Antibody recognition of a thioredoxin family protein

The site considered here, on a thioredoxin family protein from Actinomycetota, poses a problem of mixed chemistry. A helix presents acidic and basic side chains around a leucine, while the neighbouring loops offer nonpolar side chains among exposed backbone groups. A binder has to cover such a surface while compensating polar groups for the water it displaces.

Target sequence: MDVELLYFDQCPHWRLADERLREALTAVGRADQSISYVQVDTAEDAAGSGFAGSPTILVNGRDPFRAPGPTPGGLSCRLFSTPNGLAGSPTVEQLSSVLR

Starting antibody Fv: VH: QVQLVQSGAEVKKPGASVKVSCKAFGYTFTDHGMHWVRQAPGQGLEWVGWIYLKRGTTNYAQKFQGRVTMTRDTSISTAYMELSRLRSDDTAVYYCARGLLDYIGADIWGQGTMVTVSS VL: DIQMTQSPSSVSASVGDRVTIACRASESVDIHLNWYQQRPGKAPQLLIYAASYLHSGVPSRFSGSGSGTDFTLTINSLQPEDFATYYCQQDNYIPATFGGGTKLEIK

In silico complex, binder last:
């Protein structure tokens, strides 16, 4: 399994998403799974990388949270739909669902 | 009742440190982040930083990097901000504020703690 | 850091008026823009998050719009309790900078 976290450094949510991703991996019995961190510094770096705003989590090269519609141009924090409304990261439960 | 209650006003000399506490009531403390925001007398709001209360991960505004430390004690639902090497221009009301959804917005604010730095 | 510019810095208005307050970011912040109200001597209160989402309990006479760099807070049918200072804040980038504020005064 390949797990990637794409982010821009000044985004407030990517470290929260990292914590939740690691918690989810532990919860599904993958505590030893490595995460590849890919820092996106420019809009040009974002192009063609699968980046859909910070954070973007790719599982085997695919974004399980990609919503239909246009991707923001440039460096944008991402909003996720969760059971509690819009949030800056998926929940541990949402991440667990896509990591089994 | 959801609320944040901060420690009382402080008067400090230049070069000292101050530690402001912020106790949470009426919600699950570790489900949210906590912002710290200050307001100098007669001035606007200035973001100092935030802390994710479950694991204690922090981010600080660059101008405070190296002088501010944000911590929490989850057993008593209390967040802390410590500011060191105080200057007269650190005189402000310091607010703690709960993140609405993670760090999106700040929906519940403490009453503020006046920190006065004077020689 | 992202600079947030509010205009006007102050406005005088009467009860019943419609007021608009502008906020401009130095770079795109997408929809990551919040509005706060601060009454004298009180802590700020959240009005709007993510540019246009009304926070729970906030009267429907408040609305927000915009994306990218240009944002507007609108207050329809101004009430006596609305005389306060209003701040925008972006939270796309750390530090999550505030605008300089707009003071709304009774005419």

All structures and binding effects described here are computed predictions, and none has been measured. The prefixes H: and L: mark the antibody's heavy and light chains, and residues without a prefix belong to the target. Numbering runs sequentially along each chain and follows no antibody scheme. Each step is made from, and compared with, the best design so far, called the reference.

Step 1. H:p.Leu101Met leaves predicted binding about the same. In CDR-H3, the leucine rests against Leu86, and the longer methionine reaches Asn84 as well. The added reach brings no evident benefit, so the starting design remains the reference.

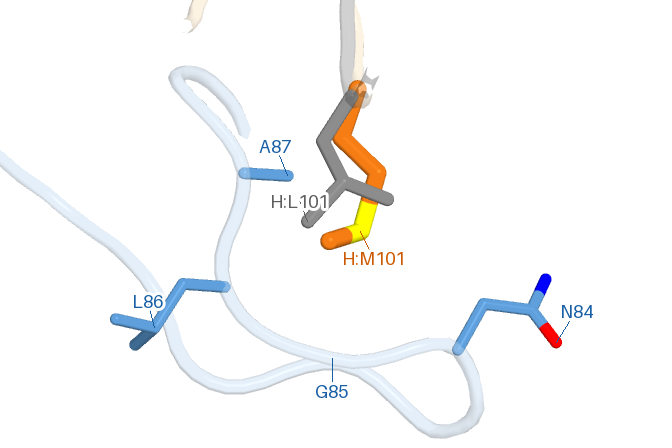
H:p.Leu101Met beside Asn84, Gly85, Leu86 and Ala87, with the old side chain gray, the new one orange and target residues blue. These views use one predicted model apiece and draw its polar contacts as dashes; some don't hold up in repeat predictions, and the text doesn't count them.

Step 2. Together, H:p.Arg55Tyr and H:p.Thr57Arg are predicted to stabilize the complex. Both lie in CDR-H2, facing the helix. Where H:Arg55 lies against Glu19, the tyrosine covers Leu16, Glu19 and Arg20 and hydrogen-bonds to Glu23. H:Arg57 replaces the threonine's hydrogen bond to Glu19 with a salt bridge, although it also meets the like-charged Arg15. Nearby, H:Tyr52 gains a hydrogen bond to Arg20. A closer fit along the helix probably explains the gain, but neither change can be credited alone. Both enter the reference.

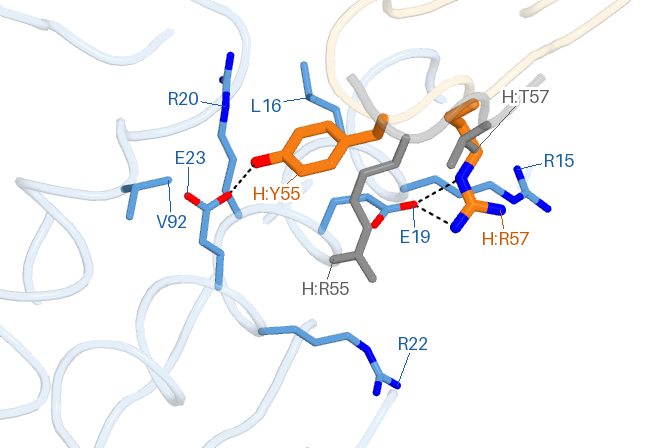
H:p.Arg55Tyr and H:p.Thr57Arg with Arg15, Leu16, Glu19, Arg20 and Glu23.

Step 3. With H:p.Tyr55Phe, the modelled interaction gets weaker. Removing the hydroxyl removes the hydrogen bond to Glu23, and the ring also leaves Leu16 and Arg20, touching only Glu19. This suggests that the hydroxyl both supplies a polar bond and holds the ring in place. The tyrosine stays.

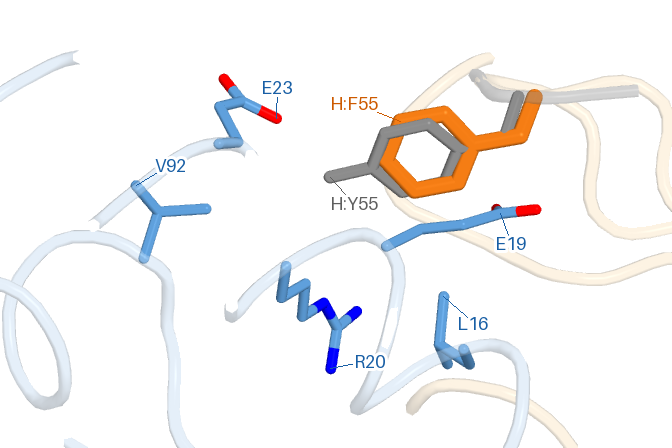
H:p.Tyr55Phe with Leu16, Glu19, Arg20 and Glu23.

Step 4. L:p.Asp30Tyr makes no appreciable difference to predicted binding. The CDR-L1 aspartate touches Ser76 and hydrogen-bonds to it. Tyrosine spreads over Gly74, Leu75 and Ser76 and bonds to the Leu75 backbone instead. The trade appears to be even despite the wider footprint, and the reference is unchanged.

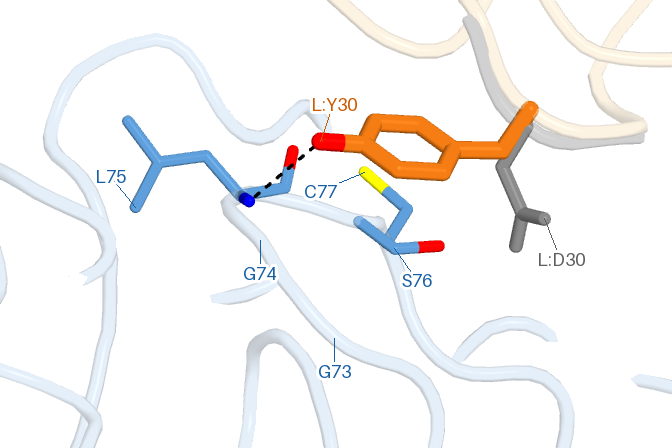
L:p.Asp30Tyr beside the target loop from Gly73 to Cys77.

Step 5. The pair H:p.Asn59Lys and H:p.Ile104Glu is predicted to destabilize the complex severely. In the reference, H:Asn59 of CDR-H2 only grazes Arg15, while H:Ile104 of CDR-H3 sits against Ala87. The variant cannot be placed reliably on the target, so its contacts are unknown. A carboxylate in a nonpolar spot could be costly, as could a lysine near Arg15, but the two cannot be separated. Neither is kept.

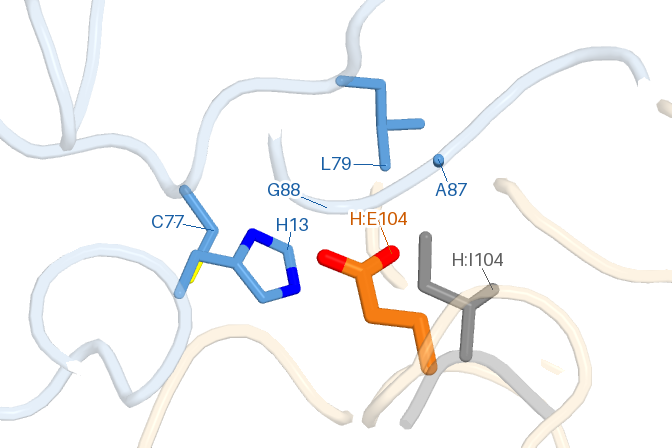
H:p.Ile104Glu with His13, Leu79 and Ala87.

Step 6. H:p.Tyr52Lys is predicted to diminish binding greatly. This CDR-H2 tyrosine lies on Leu16 and hydrogen-bonds to Arg20, whereas lysine scarcely reaches Leu16. Its neighbours suffer too: H:Lys54 loses its salt bridge to Glu23, and H:Tyr55 comes away from Leu16 and Arg20. Contacts gained elsewhere, with Gln10, Pro12 and His13, do not compensate. The tyrosine seems to help seat the whole loop, and it is retained.

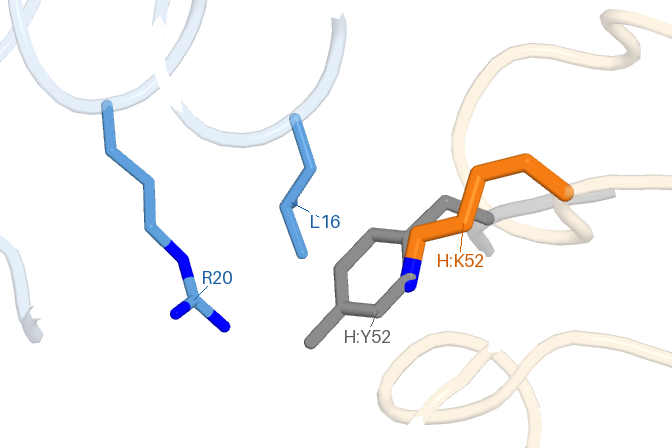
H:p.Tyr52Lys with Leu16 and Arg20.

Step 7. A design carrying L:p.Asp30Glu and L:p.Asn92Ile is predicted to bind far worse. In the reference, L:Asp30 bonds to Ser76, and L:Asn92 of CDR-L3 bonds to the backbone of Leu75 and Cys77. No dependable arrangement emerges for the variant. An isoleucine side chain cannot replace the amide's hydrogen bonds, which is a plausible cause, though the longer glutamate may contribute. The reference stands.

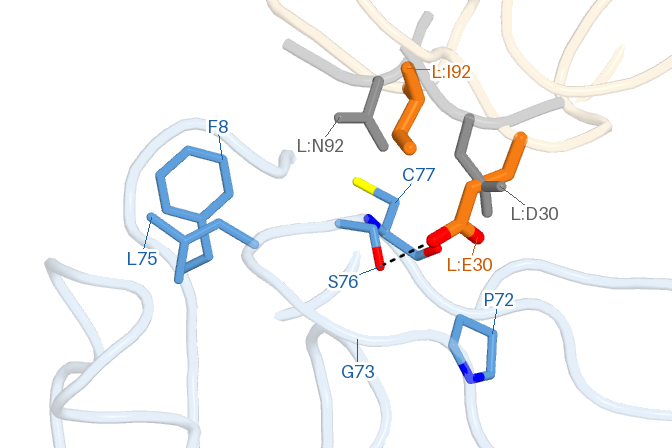
L:p.Asn92Ile and L:p.Asp30Glu with Leu75, Ser76 and Cys77.

Step 8. H:p.Tyr103Leu is predicted to boost binding. The CDR-H3 tyrosine rests on His13, while the smaller leucine only brushes Pro12 and His13. Elsewhere, H:Arg57 gains a salt bridge to Asp18. The local contacts do not explain the improvement, although losing bulk may let the interface settle differently. The leucine is carried forward.

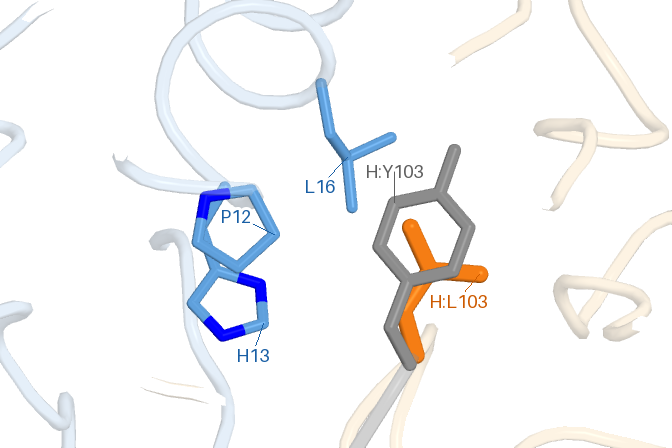
H:p.Tyr103Leu with Pro12, His13 and Leu16.

Step 9. With H:p.Ile104Leu and L:p.His32Phe, the modelled interaction gets stronger. H:Ile104 touches His13 and Ala87, and its replacement lies against Pro12. In CDR-L1, phenylalanine gives up the histidine's hydrogen bond to the Cys77 backbone, but keeps contact with Cys77 and Leu79 and adds Arg78. H:Asp102 gains a backbone hydrogen bond to His13 and contact with Ala87. Meanwhile, H:Arg57 loses its bridge to Asp18, H:Leu101 leaves Leu86, and L:Asn92 no longer presses against Cys77. Better nonpolar fit may outweigh these losses, with the share of each change unknown. Both join the reference.

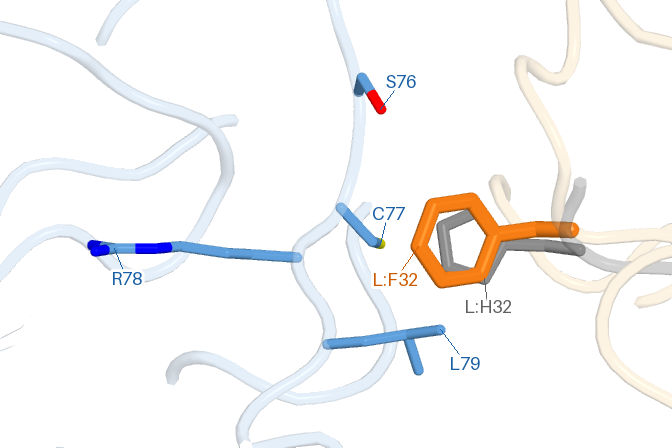
L:p.His32Phe with Ser76, Cys77, Arg78 and Leu79.

Step 10. Combining L:p.Tyr53Glu with L:p.Tyr93Gln is predicted to diminish binding. L:Tyr53 of CDR-L2 leans on Leu86, but glutamate finds no lasting partner. In CDR-L3, glutamine preserves the tyrosine's contacts with Phe8 and Gln10, yet the adjacent L:Asn92 loses its bond to the Leu75 backbone. Either uncovering Leu86 or disturbing CDR-L3 could be responsible. Both tyrosines stay.

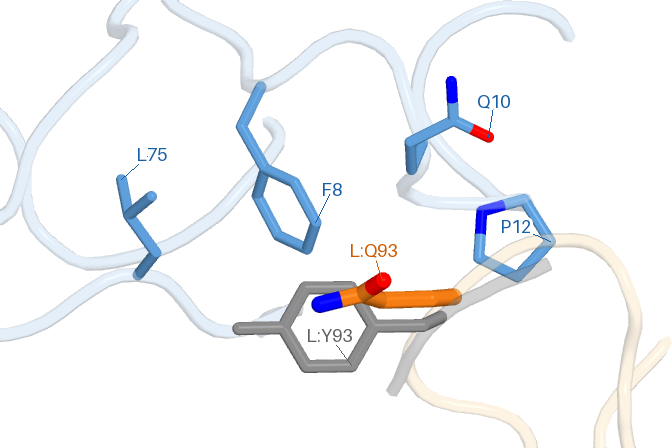
L:p.Tyr93Gln with Phe8, Gln10, Pro12 and Leu75.

Step 11. H:p.Leu103Thr and L:p.Ala50Tyr together are predicted to destabilize the complex greatly. In the current reference, H:Leu103 nestles against Leu79, Leu86 and Ala87, and threonine exchanges that patch for a hydrogen bond to His13. In CDR-L2, the alanine hardly reaches Leu79, whereas tyrosine covers Leu79 and Leu86. H:Asp102 loses contact with Ala87, and L:Asn92 loses its Leu75 bond and its contact with Ser76. Lost leucine packing, crowding by the new ring, or both may be to blame. The pair is dropped.

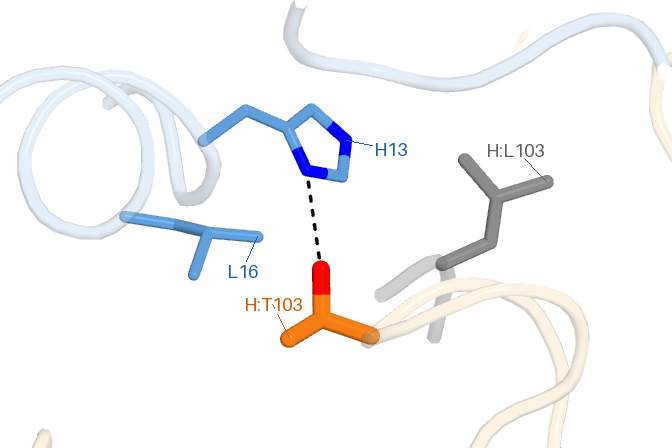
H:p.Leu103Thr with His13 and Leu16, the old binder superimposed on the new pose.

Step 12. With H:p.Tyr52Arg, the design is predicted to bind far worse. Arginine keeps contact with Leu16 and forms a salt bridge to Glu19, but it lacks the tyrosine's bond to Arg20 and brings positive charge against Arg15. H:Tyr55 loses Leu16 and H:Arg57 loses its packing against Arg15, while H:Leu104 picks up His13. As in step 6, a flexible cation seems a poor substitute for the ring near these target arginines. The reference keeps its tyrosine.

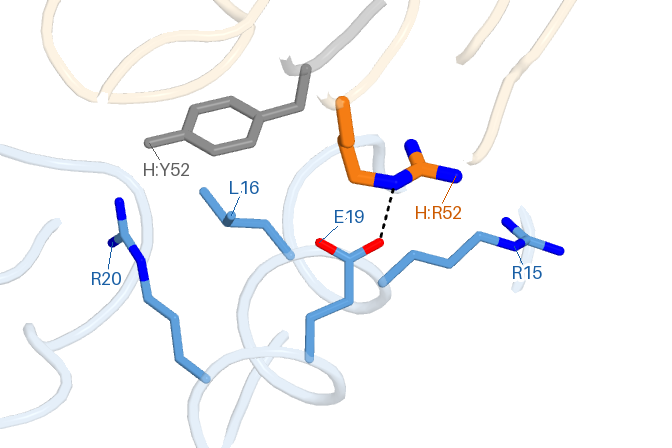
H:p.Tyr52Arg with Arg15, Leu16, Glu19 and Arg20.

Step 13. L:p.Asp30Ser is predicted to stabilize the complex. By this stage the aspartate touches Ser76 without its earlier hydrogen bond, and serine restores the bond while keeping the contact. Farther away, H:Arg57 settles against Glu19 and H:Leu101 against Gly85. The short hydroxyl side chain may suit the local geometry. Removing the charge is probably not the whole explanation, since tyrosine brings no gain in step 4. Serine enters the reference.

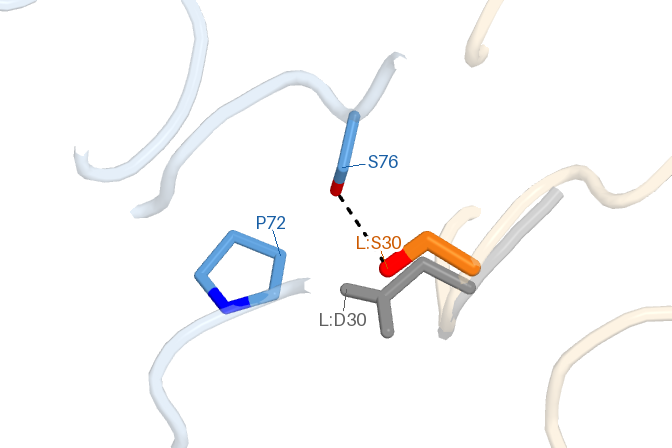
L:p.Asp30Ser with Pro72 and Ser76.

Step 14. After H:p.Asp102Met, the modelled interaction gets much weaker. This CDR-H3 aspartate forms a salt bridge with Arg20, bonds to the backbone of Gly88 and Ser89, and touches Leu16 and Ala87, while its own backbone bonds to His13. Methionine keeps only Leu16. H:Tyr55 and H:Arg57 also lose packing against the helix, although H:Leu103 gains His13. The carboxylate appears to tie the target's helix and loop to one point on the antibody, which a nonpolar side chain cannot do. Aspartate is retained.

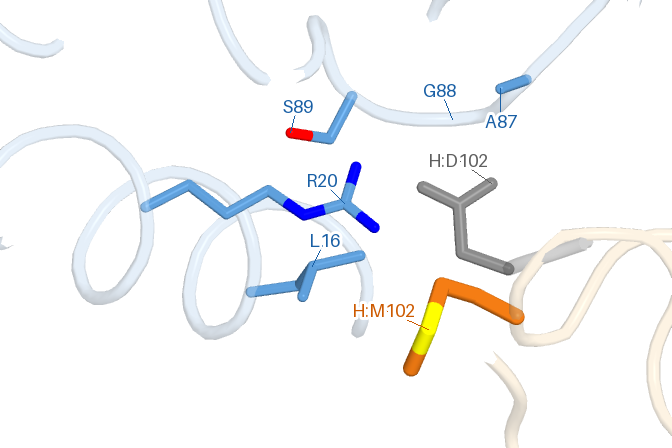
H:p.Asp102Met with Leu16, Arg20, Ala87, Gly88 and Ser89.

Step 15. L:p.Phe32Gln with L:p.Tyr53Phe is predicted to diminish binding sharply. Glutamine keeps Cys77 but loses the ring's contacts with Arg78 and Leu79, and nearby L:Ser30 loses its bond to Ser76. L:Phe53 lies on Leu86 just as the tyrosine does. The contacts thus point to the loss of L:Phe32 as the likelier cause, though it is not tested alone. Neither change is adopted.

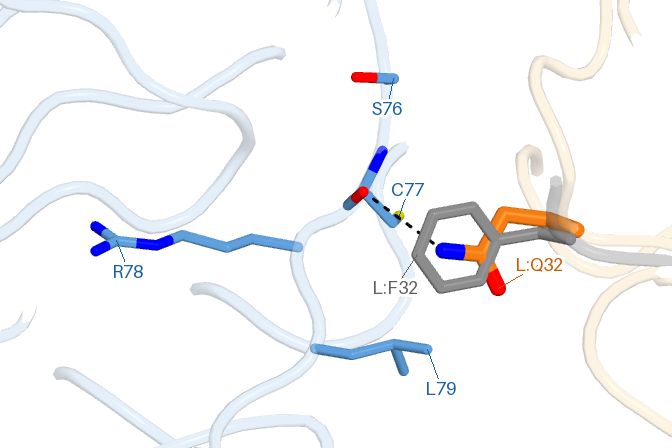
L:p.Phe32Gln with Ser76, Cys77, Arg78 and Leu79.

Step 16. With H:p.Arg57Gln and H:p.Leu101Ser, the design is predicted to bind about equally well. Glutamine replaces the Glu19 salt bridge with a hydrogen bond, adds bonds to the backbone of Arg15 and Leu16, and removes the like charge beside Arg15. Serine gives up the leucine's contacts with Asn84 and Gly85 and just skims Leu86. H:Asp102 also loses its Ser89 bond, and L:Ser30 its packing against Ser76. Gains and losses may cancel, and the reference is unchanged.

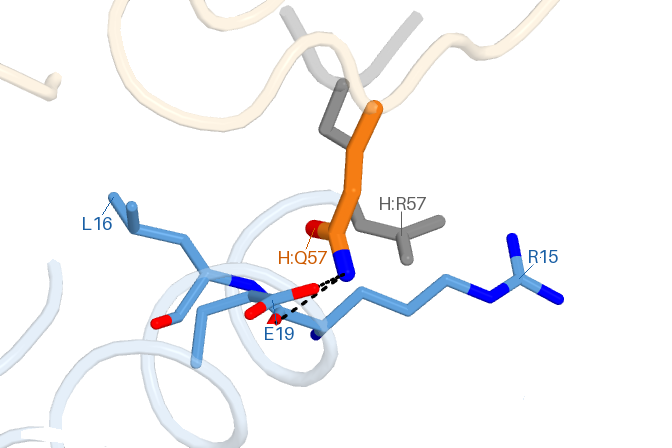
H:p.Arg57Gln with Arg15, Leu16 and Glu19.

Step 17. The pair H:p.Tyr55Lys and L:p.Ser30Thr is predicted to destabilize the complex severely. Lysine touches only Glu19, giving up Leu16, Arg20 and the hydrogen bond to Glu23, and H:Tyr52 loses its bond to Arg20. H:Leu101 shifts from Asn84 and Gly85 to Leu86 and His13, and H:Trp50 meets Pro12. Threonine reproduces the serine's contacts with Ser76, so the missing tyrosine is the more probable cause, in agreement with step 3. Both changes are discarded.

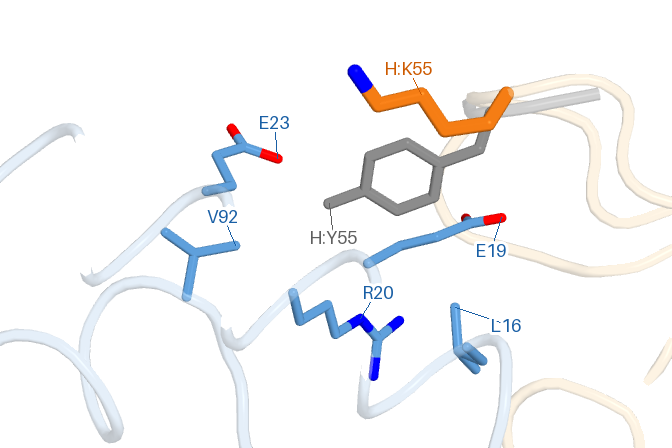
H:p.Tyr55Lys with Leu16, Glu19, Arg20 and Glu23.

The best design overall is the reference established in step 13, which is predicted to bind far better than the starting antibody. It carries H:p.Arg55Tyr, H:p.Thr57Arg, H:p.Tyr103Leu, H:p.Ile104Leu, L:p.Asp30Ser and L:p.His32Phe.

Final sequence: VH: QVQLVQSGAEVKKPGASVKVSCKAFGYTFTDHGMHWVRQAPGQGLEWVGWIYLKYGRTNYAQKFQGRVTMTRDTSISTAYMELSRLRSDDTAVYYCARGLLDLLGADIWGQGTMVTVSS VL: DIQMTQSPSSVSASVGDRVTIACRASESVSIFLNWYQQRPGKAPQLLIYAASYLHSGVPSRFSGSGSGTDFTLTINSLQPEDFATYYCQQDNYIPATFGGGTKLEIK

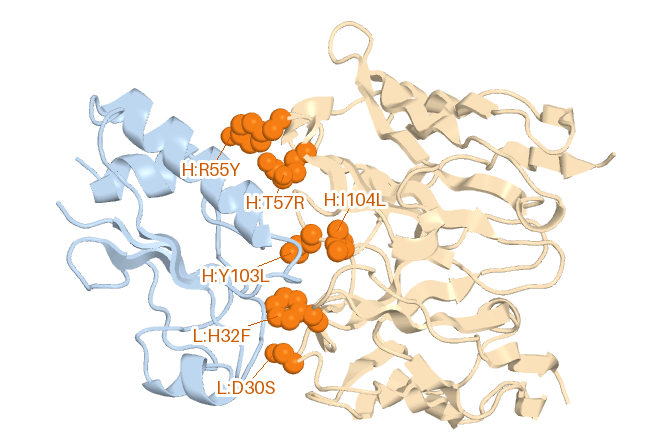
The whole final complex, with the target pale blue, the binder pale orange and the side chains that differ from the start shown as orange spheres.

Along the target's helix, the predictions favor tyrosines at H:52 and H:55, whose rings cover Leu16 while they hydrogen-bond to Arg20 and Glu23, respectively. They also favor aspartate at H:102, linking Arg20 with the backbone of Gly88 and Ser89. Against the loops, they favor leucine at H:103 for the patch formed by Leu79, Leu86 and Ala87, and a small hydrogen-bonding serine at L:30 beside Ser76. Paired changes give less direct support to leucine at H:104, phenylalanine at L:32, a backbone-binding asparagine at L:92 and aromatic residues at L:53 and L:93. There is more latitude at H:101, and at H:57, where either arginine or glutamine can engage Glu19.

The predictions argue against replacing the helix-facing tyrosines with flexible cations, removing the hydroxyl at H:55, or making H:102 nonpolar. More tentatively, they disfavor polar or charged side chains at H:103, H:104 and L:32, a bulky ring at L:50, and lysine at H:59. On this surface, a new salt bridge or a wider footprint does not by itself improve predicted binding, and the favored designs keep the target's leucines covered while giving partners to the polar groups beside them.